The target was a transposase of the IS200/IS605 family. Its binding site combined the edge of a β-sheet with a largely hydrophobic surface formed by neighboring helices and loops.

Target sequence: MQPWEHSHQIKPAHEGGRQPPEKAMPQSYVNLIYHIVFSTKDRRPIITDAYRDRLHEYIGGVIRGQGSIALAINGMEDHVHVLAKLRQDKALSDVIRNLKASASGWIHDVFPKQQDFAWQNGYGAFTVSGSQIDVVRKYIADQAFHHQKRSFQDEFIALLRTNEIEFDERYLWK

Starting minibinder, 79 residues: MIVIIKLSKKAFLEAEVEVDDGVLLKKLILHKKDGKKELLYEVDENGNFKHTEKQFAIAMIFEPIVMEKGLEAFEKRNQ

The two are predicted to dock like this:
Amino acid sequence: MQPWEHSHQIKPAHEGGRQPPEKAMPQSYVNLIYHIVFSTKDRRPIITDAYRDRLHEYIGGVIRGQGSIALAINGMEDHVHVLAKLRQDKALSDVIRNLKASASGWIHDVFPKQQDFAWQNGYGAFTVSGSQIDVVRKYIADQAFHHQKRSFQDEFIALLRTNEIEFDERYLWK
Amino acid sequence: MIVIIKLSKKAFLEAEVEVDDGVLLKKLILHKKDGKKELLYEVDENGNFKHTEKQFAIAMIFEPIVMEKGLEAFEKRNQ
Repeated sequence: MQPWEHSHQIKPAHEGGRQPPEKAMPQSYVNLIYHIVFSTKDRRPIITDAYRDRLHEYIGGVIRGQGSIALAINGMEDHVHVLAKLRQDKALSDVIRNLKASASGWIHDVFPKQQDFAWQNGYGAFTVSGSQIDVVRKYIADQAFHHQKRSFQDEFIALLRTNEIEFDERYLWK
Repeated sequence: MIVIIKLSKKAFLEAEVEVDDGVLLKKLILHKKDGKKELLYEVDENGNFKHTEKQFAIAMIFEPIVMEKGLEAFEKRNQ
């Protein structure tokens, strides 16, 4: 086991200048808590145990450096899960774009053998109500993402059976 | 855009997603074998949630496949 952090730290890049909303921002009742998922390019399993925790810590730092709140971060060799409360003046896509760029830059700078690291374009996201934060935080923390994709599929089927939800395995993955 | 996720011959999920640089889930409906529909998740443009906490708990079961299929649809659209 190595101590965390014994090289220079790279702070998150600037958010850029002002974020000009084009027109009427909705009233400030919008809940800006998101569960976000994004993947390595072609789902390559290149986020190894050797640096995964450091990457998650770096991602949290980028989020906090943008003035947002990092509520939970976890992941596997080919995915990252983020639960974050974003500033009202930050568009989700801008936050994720900056996060992915900062993280890949940090990986390239710190890990010379990871020069071909890249993220897949895009992300998936799920808006989370304030009352659901702890449920989703626990879900992210308890997710066993260290298994292969097939192991995830077996767990999913078990959950469907436990909750008596009709399914046919031949349809689920197509 | 609408993403359909089949669960069986007659049961499926209907997911409404907002697409820009990625995929944001807006609505999830379970279509049951008997033709009945159940809302599992919905947030409107004003940030109001139309699902109950019980419905959200059920929606969490489907989150991984909805995210996977949403990302797949986005990747196909942007190739």

All structures and outcomes here were computed, so better and worse refer to predictions about the interface and never to measured affinity.

In the starting model, the binder's third strand paired with the target backbone at Tyr123 and Ala125, while its helix lay across target Phe126, Tyr139 and Phe156. Each mutant was made from, and compared with, the best design so far, called the template.

Phenylalanine in place of Leu24, on the binder's third strand, was strongly disfavored by the calculation. The leucine had nestled against target Tyr34, Ala125 and Phe126, and the mutant had no reliable binding pose. A rigid ring was probably too bulky for this space beside the paired strands.

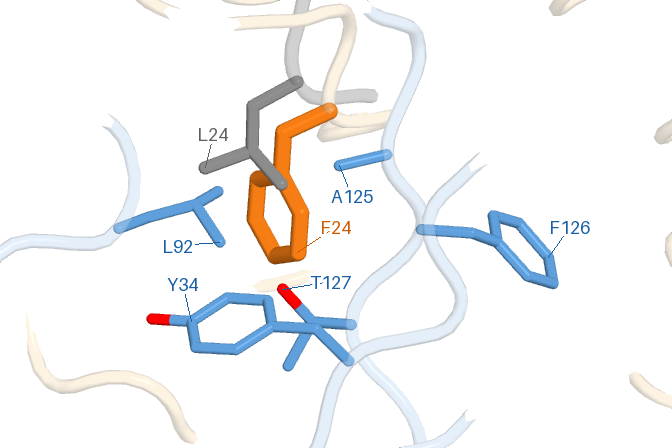
Phenylalanine (orange) in place of binder Leu24 (gray), overlaid on the template's pose, with target Tyr34, Ala125 and Phe126 in blue. Throughout, dashed lines are the polar contacts of just the one model drawn; the text counts only contacts that most of the models share.

Tyrosine in place of loop residue Ser8, with tryptophan in place of helix residue Met60, ranked far worse. The serine had hydrogen-bonded to target Glu166 and touched Phe167, while the methionine had rested on target Val136 and Tyr139. The mutant could not be placed with confidence, and either larger side chain might have crowded the interface.

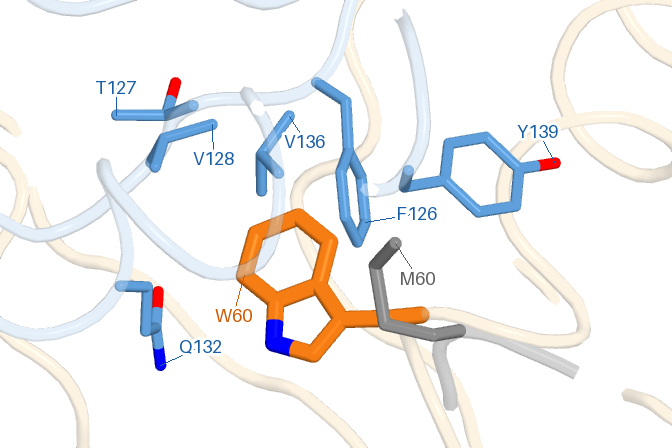
Tryptophan in place of binder Met60, overlaid on the template's pose near target Phe126, Val136 and Tyr139.

Methionine in place of Leu71 and threonine in place of Ala73, both in the binder's helix, were predicted to improve binding. The methionine kept leucine's contact with target Tyr123 and also reached Gly124, whereas position 73 had no lasting contact before or after. Binder Glu75 gained a hydrogen bond to target Gln120, and binder His51 and Glu63 lost theirs to target Gln132 and His35. Flexible methionine may have fitted the target strand more closely, but neither mutation was tested alone. Both entered the template.

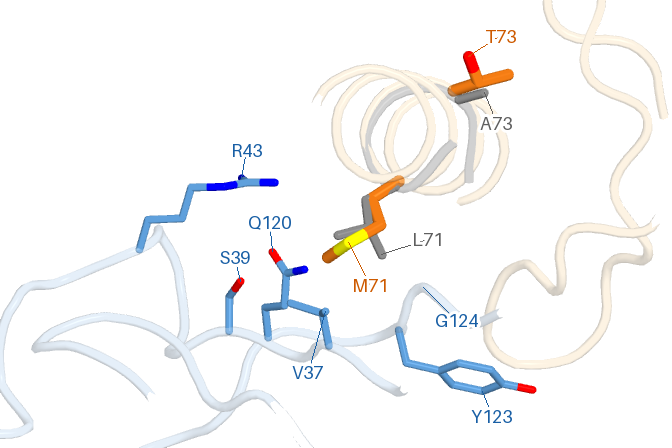
Methionine and threonine in place of binder Leu71 and Ala73, with target Gln120, Tyr123 and Gly124.

Phenylalanine in place of Val17, on the binder's second strand, ranked far better and was carried forward. Neither residue made steady contact with the target. Elsewhere, binder Met71 reached target Val37, and binder Glu75 lost its bond to target Gln120. These shifts hardly explained so large a gain; the ring may have improved the binder's own packing.

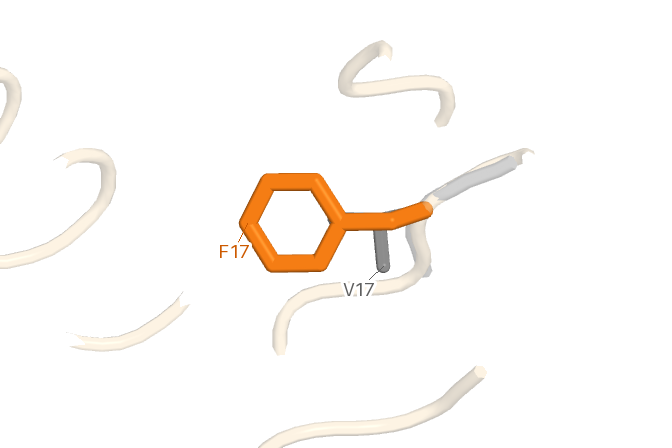
Phenylalanine in place of binder Val17, with no target residue near enough to be drawn.

Leucine in place of Gly22, in the loop before the binder's third strand, was predicted to impair binding severely. Glycine had only grazed target Gly122 and Tyr123, while leucine pressed against target Leu92 and Tyr123. Binder Glu53 gained a hydrogen bond to target Ser131, but binder Asp21, Glu63 and Met71 lost their packing against target Ser93, Tyr139 and Val37, respectively. The loop may have needed glycine's small size or backbone freedom more than extra contact.

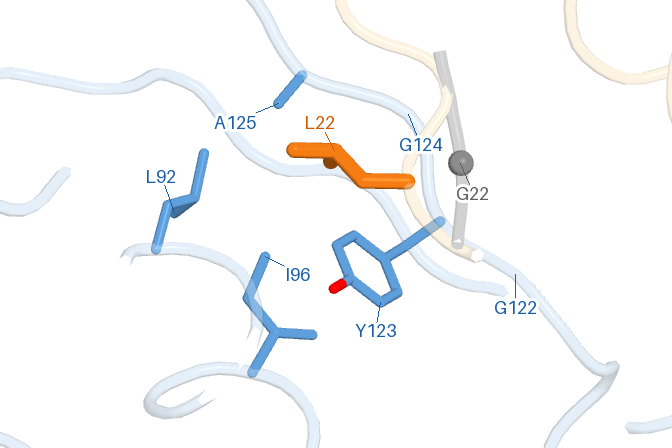
Leucine in place of binder Gly22, near target Leu92, Gly122 and Tyr123.

The next mutant, with leucine in place of Val23 on the third strand, ranked far worse. Its backbone hydrogen bonds to target Tyr123 and Ala125 survived. Binder Met71 traded target Val37 for Gly122, and binder Met67 reached target Phe126. The contacts offered no clear cause, though β-branched valine generally suits a strand better than leucine does.

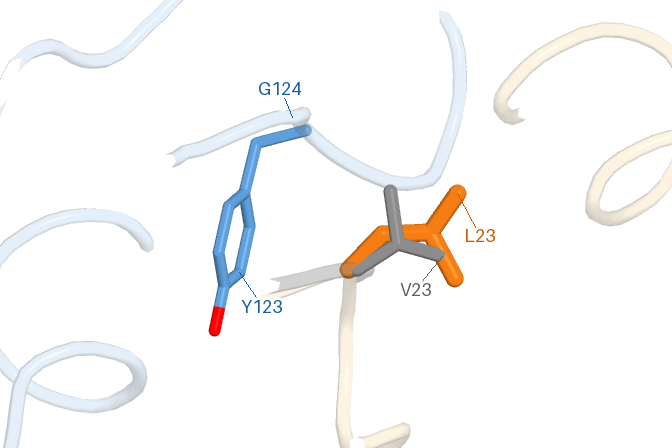
Leucine in place of binder Val23, beside target Tyr123 and Gly124.

Two helix mutations, tyrosine in place of Glu53 and histidine in place of Met60, were heavily disfavored by the calculation. The glutamate had merely brushed target Gln132, but the methionine had lain against target Phe126 and Tyr139. No dependable pose emerged. A polar ring plausibly suited that aromatic patch poorly, although the tyrosine could also have contributed.

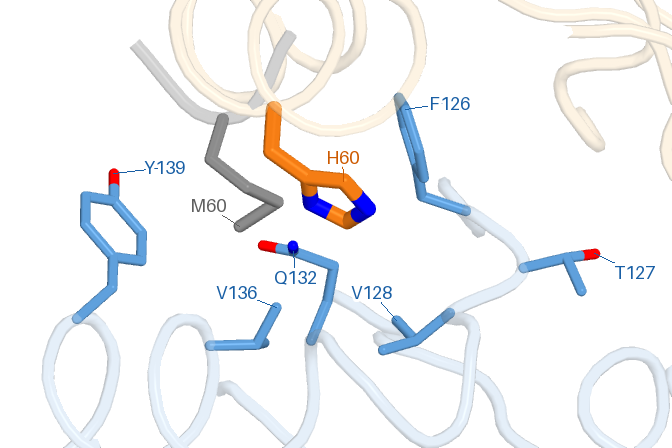
Histidine in place of binder Met60, with target Phe126, Val136 and Tyr139.

With isoleucine in place of loop residue Gly22 and tryptophan in place of helix residue Ile65, the binder ranked far worse. Its position on the target became uncertain, where previously binder Ile65 had leaned on target Phe156. The result fitted the earlier sign that position 22 had little tolerance for bulk, and left the tryptophan's own effect unknown.

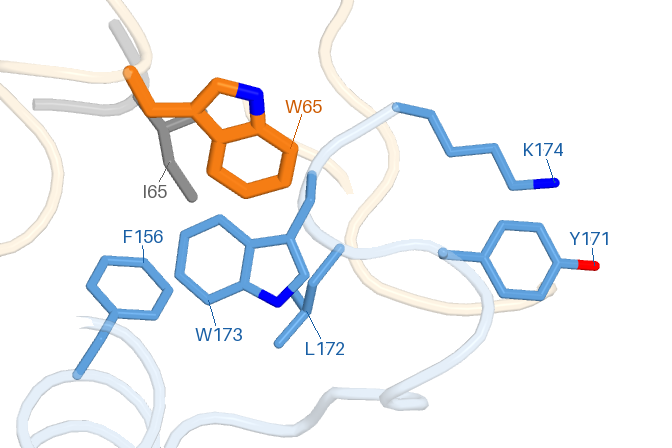
Tryptophan in place of binder Ile65, near target Phe156, Tyr171 and Leu172.

Asparagine in place of Ile58 and tryptophan in place of Phe62, both in the helix, were predicted to impair binding greatly. Position 58 lost its slight contact with target Asn163 and Ile165, while tryptophan still covered target Phe156, Leu160 and Ile165. Farther away, binder Asp21, Leu24 and Phe49 lost their packing against target Ser93, Phe126 and Val128. The bigger ring, the loss of a hydrophobic neighbor, or both may have shifted the binder.

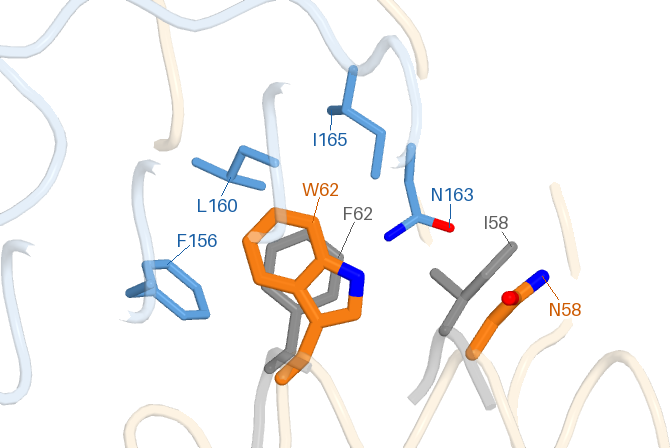
Tryptophan and asparagine in place of binder Phe62 and Ile58, with target Phe156, Leu160, Asn163 and Ile165.

Glutamine in place of Lys9, in a binder loop, left the ranking essentially unchanged, and the template kept its lysine. Both side chains only skimmed target Tyr171, suggesting that the positive charge mattered little at this edge of the site.

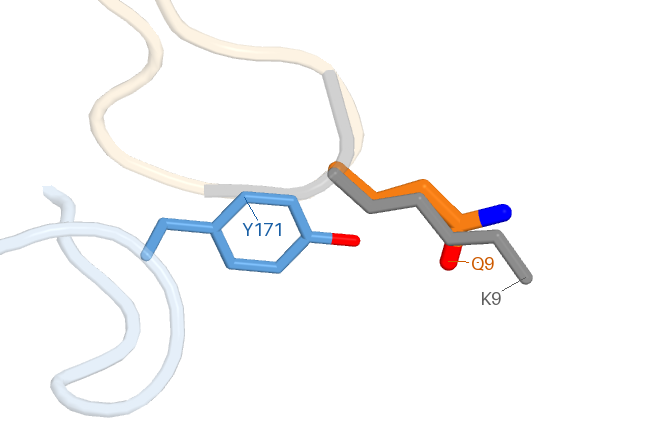
Glutamine in place of binder Lys9, beside target Tyr171.

Serine in place of loop residue Asp20, combined with lysine in place of helix residue Ile61, ranked far worse. The aspartate had hydrogen-bonded to target Tyr123, and the isoleucine had sat among target Phe156, Leu159 and Asn163. The mutant yielded no trustworthy complex. Burying a charge in that mostly hydrophobic patch was a likely cost, but it could not be separated from the loop mutation.

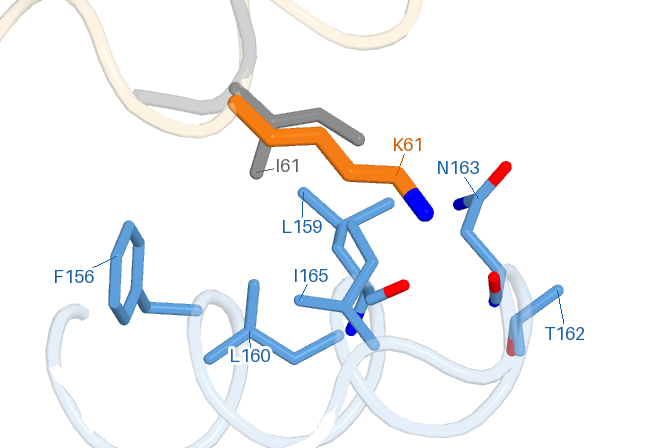
Lysine in place of binder Ile61, overlaid on the template's pose near target Phe156, Leu159 and Asn163.

Tryptophan in place of Lys6 and arginine in place of Leu7, where the binder's first strand ran into a loop, were strongly disfavored by the calculation. The lysine had lain along target Tyr171, and the leucine had formed a backbone hydrogen bond with target Asp168. The mutant lacked a convincing pose. Arginine can make the same backbone bond, so side-chain bulk or altered charge was the likelier problem.

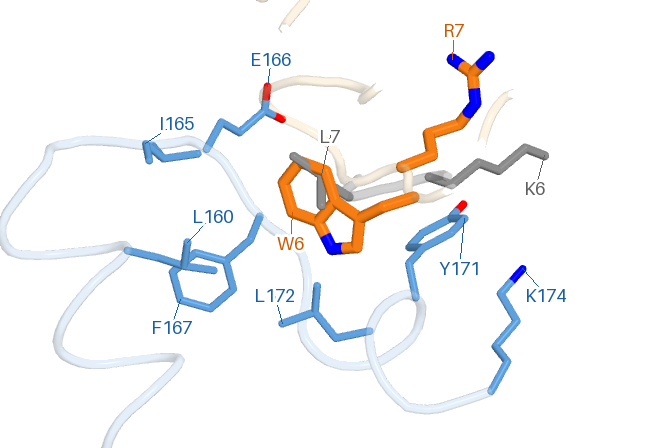
Arginine and tryptophan in place of binder Leu7 and Lys6, overlaid on the template's pose near target Glu166, Phe167 and Tyr171.

A helix mutant carrying methionine in place of Phe56 and isoleucine in place of Phe62 ranked far worse. Methionine kept contact with target Phe126 and Gln132 but missed Val136. Isoleucine scarcely reached target Phe156 and gave up Leu160 and Ile165. Binder Ile61 and Glu63 also lost packing, though binder Leu7 and Met67 gained some. The smaller side chains probably left the hydrophobic surface underfilled.

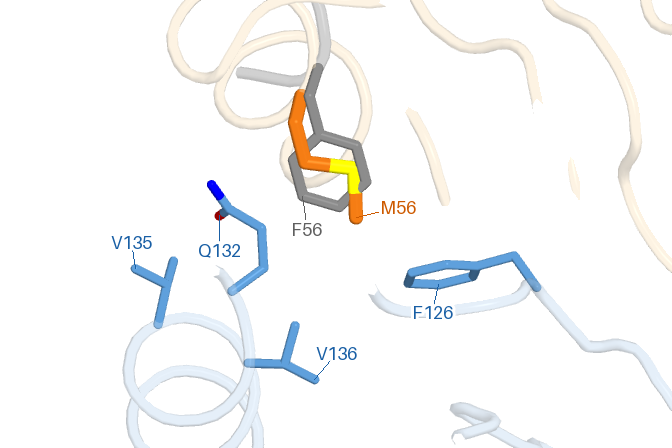
Methionine in place of binder Phe56, with target Phe126, Gln132, Val135 and Val136.

Methionine in place of Phe62, on its own, ranked about level with the template and was not retained. It held on to target Leu160 and Ile165 while losing Phe156, so a long hydrophobic chain could apparently stand in for the ring. Binder Met67 gained target Phe126 and binder Met71 lost target Val37, which suggested that the Val37 contact alone had not decided the earlier outcomes.

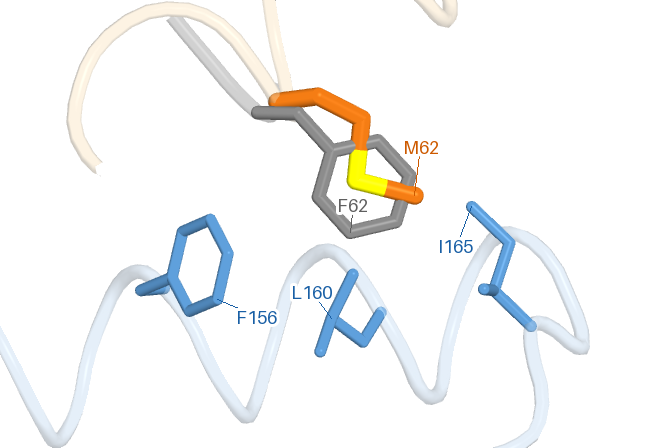
Methionine in place of binder Phe62, with target Phe156, Leu160 and Ile165.

Tryptophan in place of Leu25 on the third strand, with asparagine in place of Met71 in the helix, was predicted to impair binding sharply. Tryptophan still touched target Phe126, but the backbone hydrogen bond to target Ala125 was gone. The short, polar asparagine abandoned target Val37, Tyr123 and Gly124 for a faint contact with Gly122. Poorer strand pairing and lost hydrophobic cover could each have contributed.

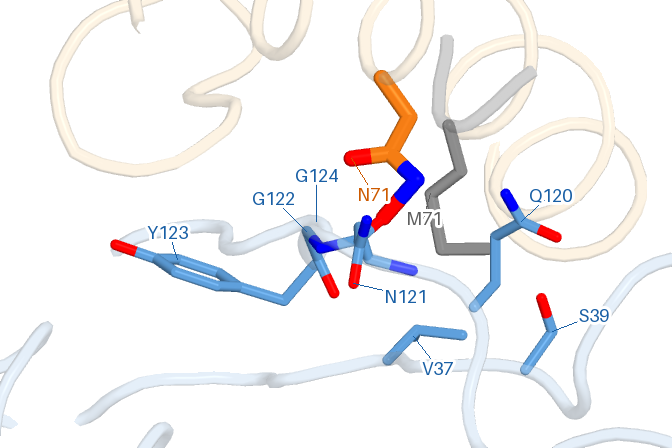
Asparagine in place of binder Met71, near target Val37, Gly122, Tyr123 and Gly124.

Glutamine in place of loop residue Asp21 and methionine in place of helix residue Glu63 were favored by the calculation. Position 21 exchanged a salt bridge with target Arg97 for a hydrogen bond to target Ser93. Position 63 lost its contact with target His35 and its hydrogen bond to Tyr139, but stayed against target Phe126 and Tyr139. Binder Asp20 gained a backbone hydrogen bond to target Tyr123, and binder Met67 reached target Val37 and Phe126. Methionine may have spared the cost of burying a charge among aromatic rings, though the mutations were only assessed together. Both joined the template.

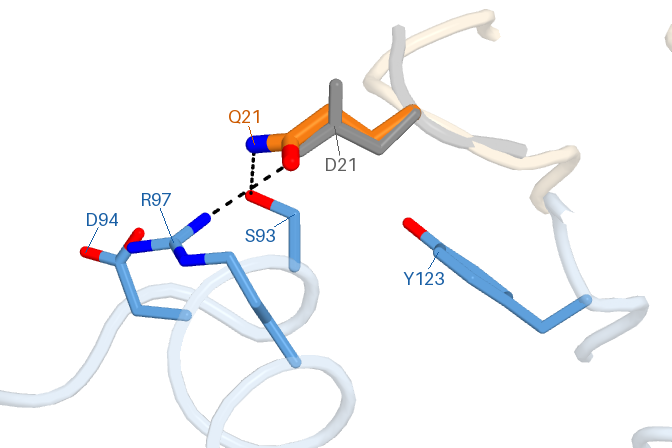
Glutamine in place of binder Asp21, with target Ser93, Arg97 and Tyr123.

That mutant was the best design overall and ranked far better than the start, with a confidently predicted interface. It differed from the starting binder by carrying Phe17, Gln21, Met63, Met71 and Thr73.

Final sequence: MIVIIKLSKKAFLEAEFEVDQGVLLKKLILHKKDGKKELLYEVDENGNFKHTEKQFAIAMIFMPIVMEKGMETFEKRNQ

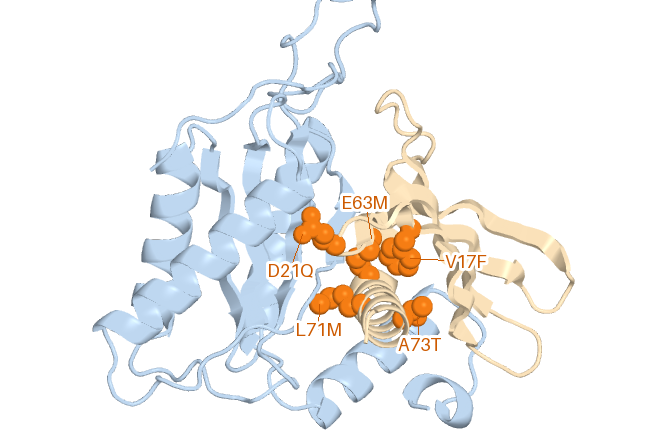
The whole final complex, with the target in pale blue, the binder in pale orange and side chains that differ from the start as orange spheres.

Taken together, the predictions favored a binder that paired a strand with target Tyr123 and Ala125, using Val23, Leu24 and Leu25, with glycine just before them at position 22. On the binder's helix they favored hydrophobic side chains: Phe56 and methionines at 60, 63 and 67 around target Phe126 and Tyr139, and Met71 over target Tyr123 and Gly124. The patch around target Phe156 took binder Ile61, Ile65 and either phenylalanine or methionine at 62. Binder Ser8, Asp20 and Gln21 supplied hydrogen bonds from the loops, and phenylalanine was strongly preferred to valine at position 17, away from the interface.

The clearest things to avoid, by these predictions, were the larger side chains tried at binder positions 22, 23 and 24. Paired mutations argued, less directly, against tryptophan at existing contacts and against polar or charged residues at binder positions 60, 61 and 71.